Scientist: The target is the plasmid stabilization protein ParE from Pseudomonadota: MTETSWRIRLGAEAERDFLRILQYTAETFGPRQTAIYKATLMDALAELTQGPNVAGSRARDEILPGVRTLHLARRGRRGRHFIMYRAAEGKVVEVLRILHDAMDLARHIPPDIG

The starting antibody Fv is: VH: EVQLVQSGAEVKKPGASVKVSCKASGYTFTDHYMHWVRQAPGQGLEWIGYILPEFGATTYRRKFQGRVTMTADTSTSTVYMELSSLRSEDTAVYYCARISREERGFAYWGQGTLVTVSS VL: DVQVTQSPSSLSASVGDRVTITCRSSQSIDDDDDFSVLSWYLHKPGKAPQLLIYEASNRASGVPDRFSGSGSGTDFTLTISSLQPEDFATYYCQQLTEHEGTFGQGTKVEIK

Folding the sequences together gives this model.
Amino acid sequence: MTETSWRIRLGAEAERDFLRILQYTAETFGPRQTAIYKATLMDALAELTQGPNVAGSRARDEILPGVRTLHLARRGRRGRHFIMYRAAEGKVVEVLRILHDAMDLARHIPPDIG
Amino acid sequence: EVQLVQSGAEVKKPGASVKVSCKASGYTFTDHYMHWVRQAPGQGLEWIGYILPEFGATTYRRKFQGRVTMTADTSTSTVYMELSSLRSEDTAVYYCARISREERGFAYWGQGTLVTVSS
Amino acid sequence: DVQVTQSPSSLSASVGDRVTITCRSSQSIDDDDDFSVLSWYLHKPGKAPQLLIYEASNRASGVPDRFSGSGSGTDFTLTISSLQPEDFATYYCQQLTEHEGTFGQGTKVEIK
Repeated sequence: MTETSWRIRLGAEAERDFLRILQYTAETFGPRQTAIYKATLMDALAELTQGPNVAGSRARDEILPGVRTLHLARRGRRGRHFIMYRAAEGKVVEVLRILHDAMDLARHIPPDIG
Repeated sequence: EVQLVQSGAEVKKPGASVKVSCKASGYTFTDHYMHWVRQAPGQGLEWIGYILPEFGATTYRRKFQGRVTMTADTSTSTVYMELSSLRSEDTAVYYCARISREERGFAYWGQGTLVTVSS
Repeated sequence: DVQVTQSPSSLSASVGDRVTITCRSSQSIDDDDDFSVLSWYLHKPGKAPQLLIYEASNRASGVPDRFSGSGSGTDFTLTISSLQPEDFATYYCQQLTEHEGTFGQGTKVEIK
């Protein structure tokens, strides 16, 4: 059964975020933990194919209108990052950043977004 | 052999900035995070944050957010940590440190840089 | 935020004594899907910190057998089985997570 789904588009900064997060995990905790966290990140991205308003998502219009975040620590998964994203035309979820939950999200908006 | 060599001691006045360098050798500079740790006189070790040199990507402990800036120069294999709006409580020895993947802890440390903030 | 608390803050001991230092973390450190490790360091004035124990119980390269680490979850212990003159120093535990490297406040071991 094929479901209607949204496409996921990683912006350049979000791609760099993804890579550096996995490199930190590999350096600090090793390859096993890297595989686990990569799967956690990929699963969260895959959930966004259902659309921008998935369970656990929060509107962040105070940061930038239309921006939402999804935290990785859901459904028993361990994680300390937000996926910061917005809906775009043509059923696209545009991922803007993948940021540590201790960061000030407003300071890390890609410059060409707002 | 991994080596981390830091810049020399600094004396600064309150309100100024300081920029400490850490030159790395003996490994692929862009493949590893560089962490910074300090110790004020009579105090414990305090983690400041890290940088990944390849992308210039940084994470800072919340108390330093807004005052610390870390940068990297891949052509010289050098990381810099700049701390602004200095106060007397910023007087400390500042260390760069790198994780050993085999031992998953800070096995490699710079020699330390004393920063003194005084009127 | 991860908080790491050591006990005691200081202690006095003689050469040959058994010394025990404890460390408690506000965040559990489990080995399964846990992205957190606990380490122990020795620090002497004028020198860089030295890694003693990594992943709670493994001695770092070159560290003598008298140093041992144990514990899991939130409670960890560093033991020095027979204190030597070079062991008078300050000891730190550290919890290193995906995003923080929080040190305990330190335990100063003094000669008495």

Where do they meet?

Colleague: Mostly along ParE's helices. VH covers the stretch from Arg16 to Gly30, while VL gathers around Phe29 and reaches loop residue Arg78 and strand residue His100. All structures and binding outcomes here are computed predictions, not measurements. Numbering is sequential along each chain; antibody residues carry VH or VL, and unmarked residues are ParE's.

Scientist: What happens with VH Ile99Tyr and VL Glu98Ile?

Colleague: The design scores far below the start. Originally, VH Ile99 in CDR-H3 rests against Glu27 and Thr28, and VL Glu98 in CDR-L3 against Phe29. Tyrosine may crowd the helix, but no reliable pose emerges to show it.

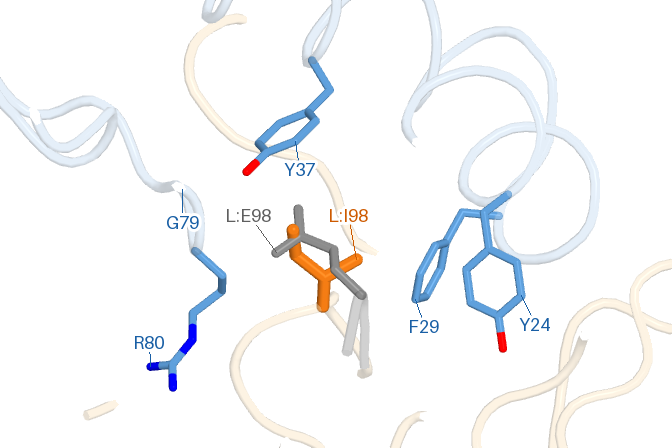
VL Glu98Ile near Phe29 and Tyr37, with the old side chain gray, the new orange and target residues blue. Throughout, dashed lines are the polar contacts of just the one model drawn; the discussion ignores those that don't recur across predictions.

Scientist: And VL Gln27Leu, VL Asp32Gly and VL Leu96Asp?

Colleague: Predicted affinity decreases sharply, and the binding geometry becomes uncertain. The original CDR-L1 residues only graze ParE, whereas VL Leu96 lies against Thr28. Partly burying a charge there is a plausible cost.

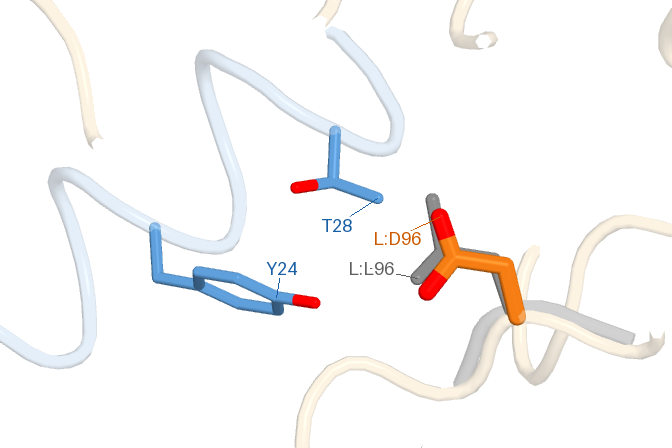
VL Leu96Asp, overlaid on the earlier pose beside Tyr24 and Thr28.

Scientist: What about VL Asp33Ser, VL Leu96Trp and VL His99Ser?

Colleague: They greatly underperform in silico, giving no dependable pose. Tryptophan may be too large beside Thr28, and serine too small to replace VL His99 against His100. VL Asp33 only brushes Arg78. The start remains the incumbent.

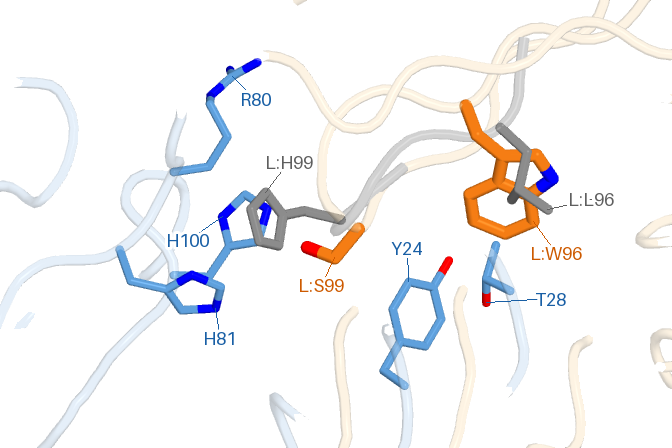
VL Leu96Trp and VL His99Ser, overlaid on the earlier pose near Thr28 and His100.

Scientist: How do VH Phe55Ile, VL Ile29Val and VL Glu98Ser fare?

Colleague: They are predicted to boost binding greatly, and this design becomes the incumbent. VL Ser98 trades glutamate's packing against Phe29 for a hydrogen bond to His100, which may suit a short hydroxyl side chain. VH Ile55 in CDR-H2 still covers Arg16 and Arg20.

VL position 29 has no steady contact before or after, yet its loop gains some: the VL Asp31 backbone hydrogen-bonds to Arg78, while VL Asp33 touches Ala73 and pairs backbones with Gly79. Perhaps CDR-L1 settles differently, though no single swap can take the credit.

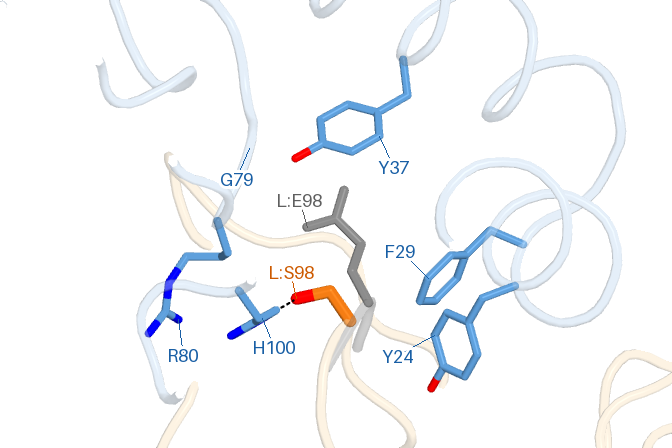
VL Glu98Ser with Phe29, Tyr37 and His100.

Scientist: From there, what do VH Tyr33Ile and VL Ser98Arg do?

Colleague: Predicted affinity increases, so both are carried forward. In CDR-H1, VH Ile33 gives up tyrosine's hydrogen bond to the Arg20 backbone and its Gln23 contact. It sits against Tyr24 and Glu27, keeping its backbone bond to Glu27. Arg20 now hydrogen-bonds to VH Tyr50 and VH Thr59, possibly because the smaller side chain leaves room.

VL Arg98 exchanges the His100 bond for packing against Tyr37, a natural partner for its long side chain. Some contacts with Gly30, Ala73 and Arg78 lapse.

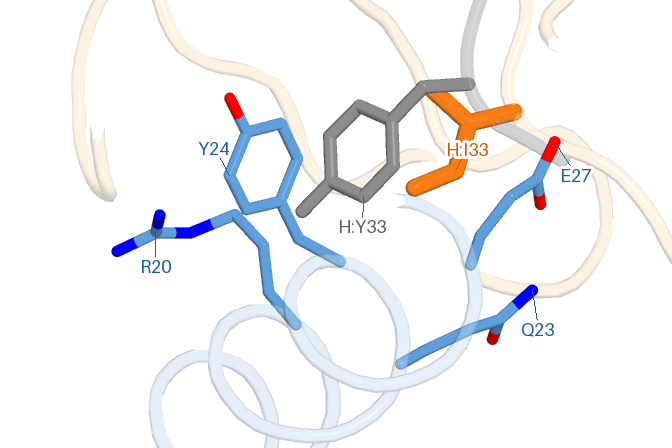
VH Tyr33Ile among Arg20, Gln23, Tyr24 and Glu27.

Scientist: What about VH Leu52Glu, VH Arg104Tyr and VL Ser36Phe?

Colleague: That design scores far below the incumbent and cannot be placed reliably. VH Leu52 offers Arg20 and Gln23 a nonpolar surface, and VH Arg104 hydrogen-bonds to the Phe29 backbone. Their replacements may serve neither role, while phenylalanine adds bulk where VL Ser36 skims Phe29.

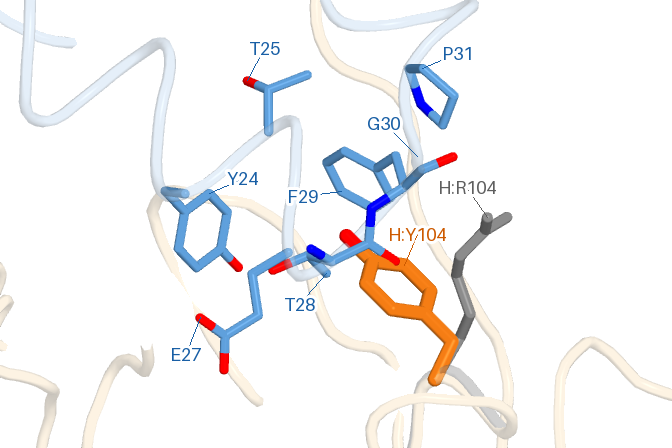
VH Arg104Tyr, overlaid on the earlier pose near Thr28, Phe29 and Gly30.

Scientist: And VH Ala57Tyr with VL Val37Ile?

Colleague: They are predicted to weaken binding substantially. Both positions keep their partners, Arg20 and Phe29 respectively, and VL His99 gains Ala102. However, VH His32 loses its hydrogen bond to Glu27, and Arg20 loses its VH Thr59 bond and VH Tyr50 packing. The added bulk may displace these neighbors.

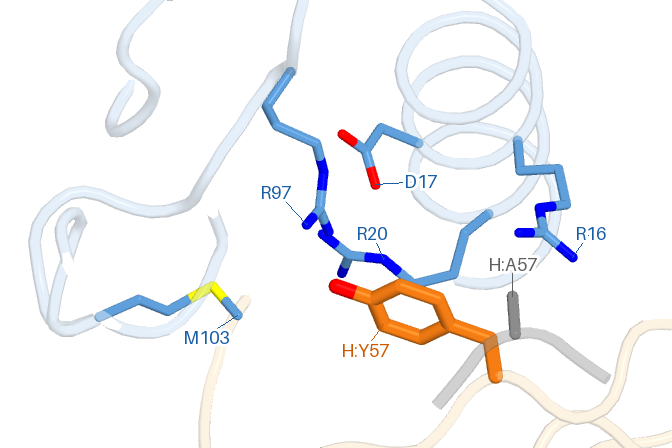
VH Ala57Tyr near Arg16, Asp17 and Arg20.

Scientist: What comes of VH Ile33Asn, VL Asp33Glu and VL Phe35Val?

Colleague: The design underperforms in silico and adopts a different pose. VH Asn33 hydrogen-bonds to Gln23 and Glu27 but loses the Tyr24 packing. In the incumbent, VL Asp33 forms a salt bridge with Arg78, and VL Phe35 covers Phe29 and Gln33. Neither replacement holds a steady contact, and the new bonds apparently do not compensate.

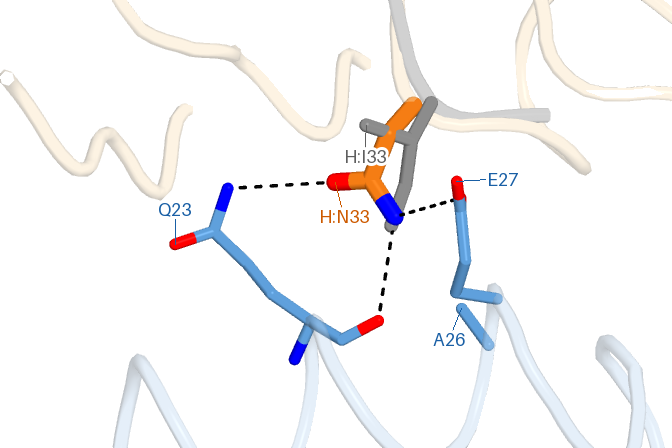
VH Ile33Asn near Gln23 and Glu27, with the old binder overlaid on the new pose.

Scientist: How about VH Tyr50Phe, VL Asp32Phe and VL Val37Leu?

Colleague: Predicted affinity decreases steeply, with no trustworthy pose. VH Phe50 lacks the hydroxyl that can bond to Arg20, VL Phe32 removes a negative charge beside Arg78, and VL Leu37 changes the shape facing Phe29. Any of these could matter.

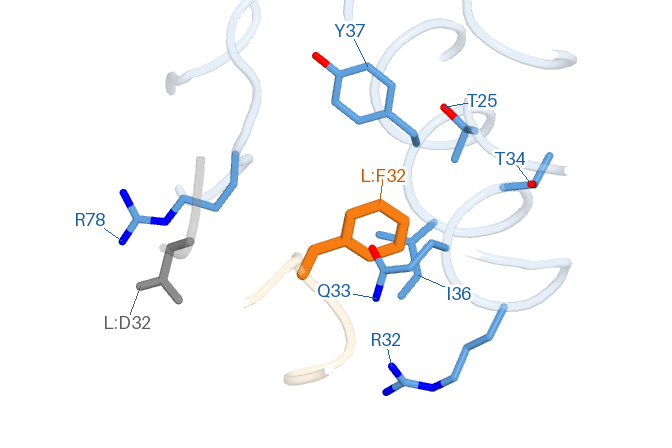
VL Asp32Phe, overlaid on the earlier pose near Gln33, Tyr37 and Arg78.

Scientist: And VH Tyr50Thr with VH Gly56Ala?

Colleague: The pair scores far below the incumbent, its placement unresolved. Threonine is probably too short to span Arg20 and Tyr24 as tyrosine does. VH Gly56 hardly meets Arg16, but alanine could restrict the loop's backbone.

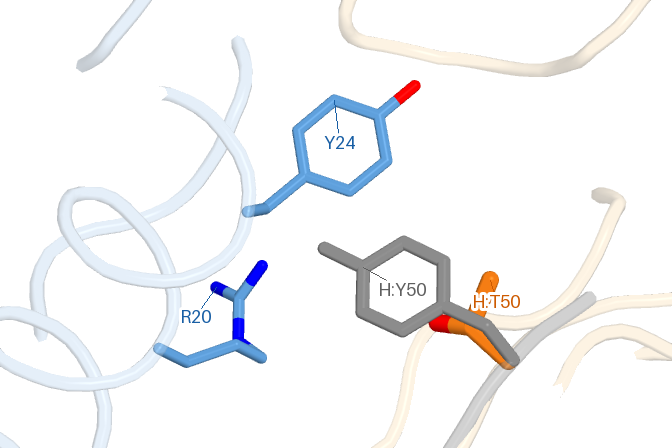
VH Tyr50Thr, overlaid on the earlier pose beside Arg20 and Tyr24.

Scientist: What do VH Thr30Ser, VH Ile33Arg and VH Ile55Phe give?

Colleague: They are predicted to diminish binding greatly, and no convincing complex emerges. Arginine may not fit where VH Ile33 meets Tyr24, despite the nearby charge of Glu27. The design also replaces VH Ile55, which by now rests against Leu19, and VH Thr30, which only grazes Gln23.

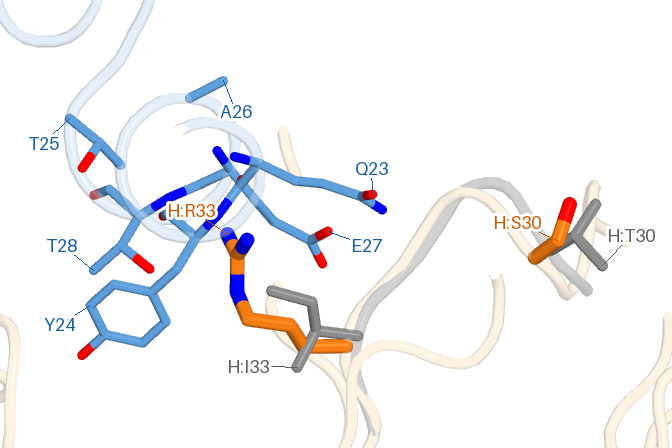
VH Ile33Arg and VH Thr30Ser, overlaid on the earlier pose near Gln23, Tyr24 and Glu27.

Scientist: What about VH Tyr50Ala, VH Ile55Thr and VL Phe35Arg?

Colleague: This design underperforms by a wide margin in silico. Its contacts are uncertain, but the swaps remove nonpolar surface facing Tyr24, Leu19 and Phe29 respectively, a likely cost.

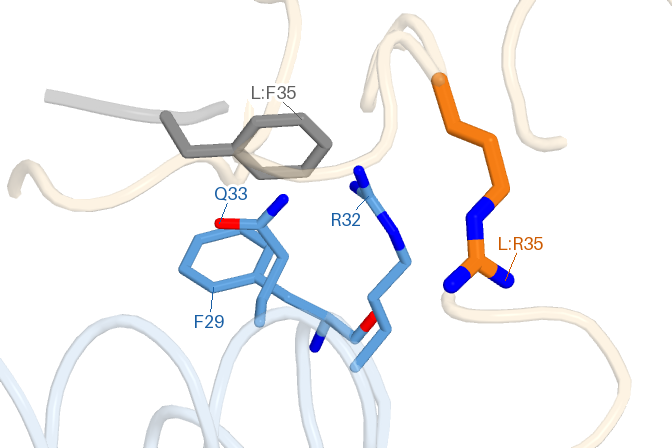
VL Phe35Arg, overlaid on the earlier pose near Phe29, Arg32 and Gln33.

Scientist: And VH Tyr50Arg with VH Ile99Leu?

Colleague: Predicted affinity decreases, and the antibody shifts. VH Arg50 leaves Arg20 and Tyr24 for a Glu15 salt bridge, a hydrogen bond to the Leu10 backbone and contact with Ala12. VH Leu99 meets Glu15 and Leu19 instead of Glu27 and Thr28. Repulsion from Arg20 might encourage the move.

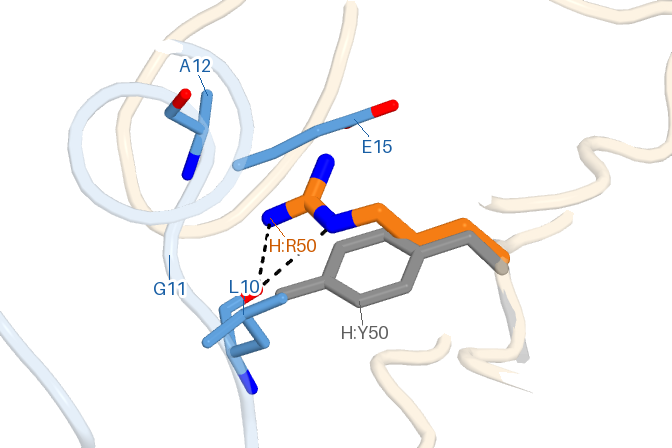
VH Tyr50Arg near Leu10, Ala12 and Glu15, with the old binder overlaid on the new pose.

Scientist: How do VH Tyr50Trp, VL Asp33Gln and VL Thr97Met fare?

Colleague: They score far below the incumbent, without a credible pose. Tryptophan brings extra bulk and no hydroxyl to Arg20, and glutamine cannot keep the Arg78 salt bridge. VL Thr97 bonds to Tyr24 through its backbone, so that contact says little about methionine.

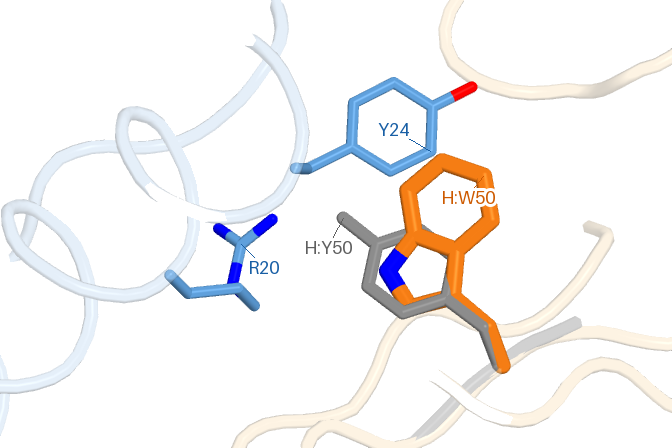
VH Tyr50Trp, overlaid on the earlier pose beside Arg20 and Tyr24.

Scientist: What about VH Arg98Tyr, VH Arg101Gly and VL Ser36Leu?

Colleague: They are predicted to weaken binding severely, leaving the pose in doubt. Glycine removes the salt bridge from VH Arg101 to Glu27 and may loosen CDR-H3. VH Arg98 and VL Ser36 scarcely reach ParE, though they could support their loops.

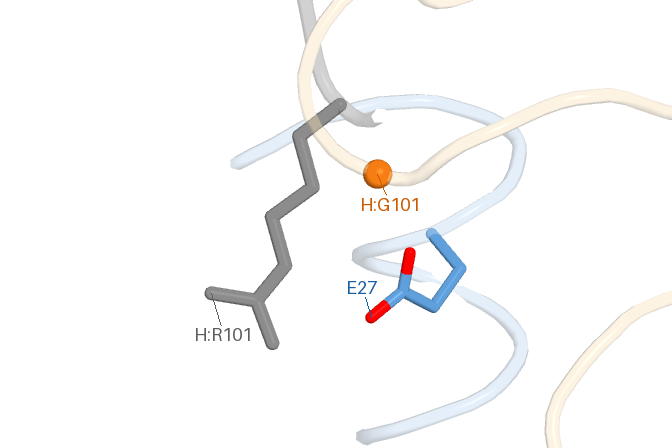
VH Arg101Gly beside Glu27.

Scientist: Which design is best overall?

Colleague: The one carrying VH Tyr33Ile, VH Phe55Ile, VL Ile29Val and VL Glu98Arg. It scores far above the start, with moderate confidence in its modelled interface: VH: EVQLVQSGAEVKKPGASVKVSCKASGYTFTDHIMHWVRQAPGQGLEWIGYILPEIGATTYRRKFQGRVTMTADTSTSTVYMELSSLRSEDTAVYYCARISREERGFAYWGQGTLVTVSS VL: DVQVTQSPSSLSASVGDRVTITCRSSQSVDDDDDFSVLSWYLHKPGKAPQLLIYEASNRASGVPDRFSGSGSGTDFTLTISSLQPEDFATYYCQQLTRHEGTFGQGTKVEIK

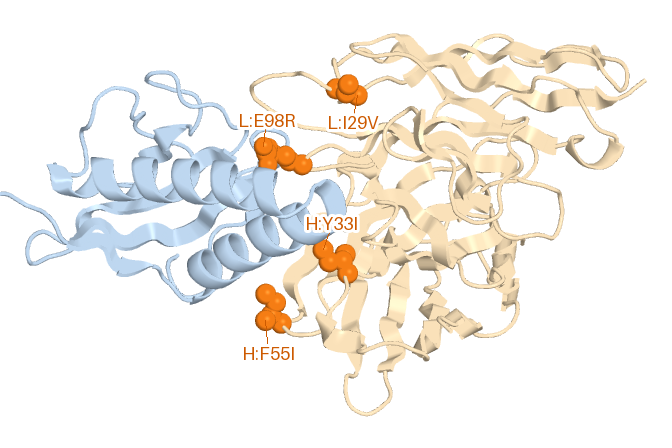
The final complex, with ParE pale blue, the antibody pale orange and side chains changed from the start as orange spheres.

Scientist: So what does ParE want from a binder?

Colleague: The predictions favor compact nonpolar side chains along its helical face: VH Ile33, VH Leu52, VH Ile55, VH Ile99 and VL Leu96. Phe29 is covered by aromatic VL Phe35 and small VL Val37, and Tyr37 by long VL Arg98. They also favor hydroxyls for Arg20, from VH Tyr50 and VH Thr59, and complementary charges: VH Arg101 for Glu27, and VL Asp33 and VL Asp34 for Arg78 and Arg80.

They disfavor designs that replace VH Tyr50 or VL Phe35, enlarge VH Ala57, or put charge or bulk at VL position 96. Since every swap comes with others, these preferences remain inferences.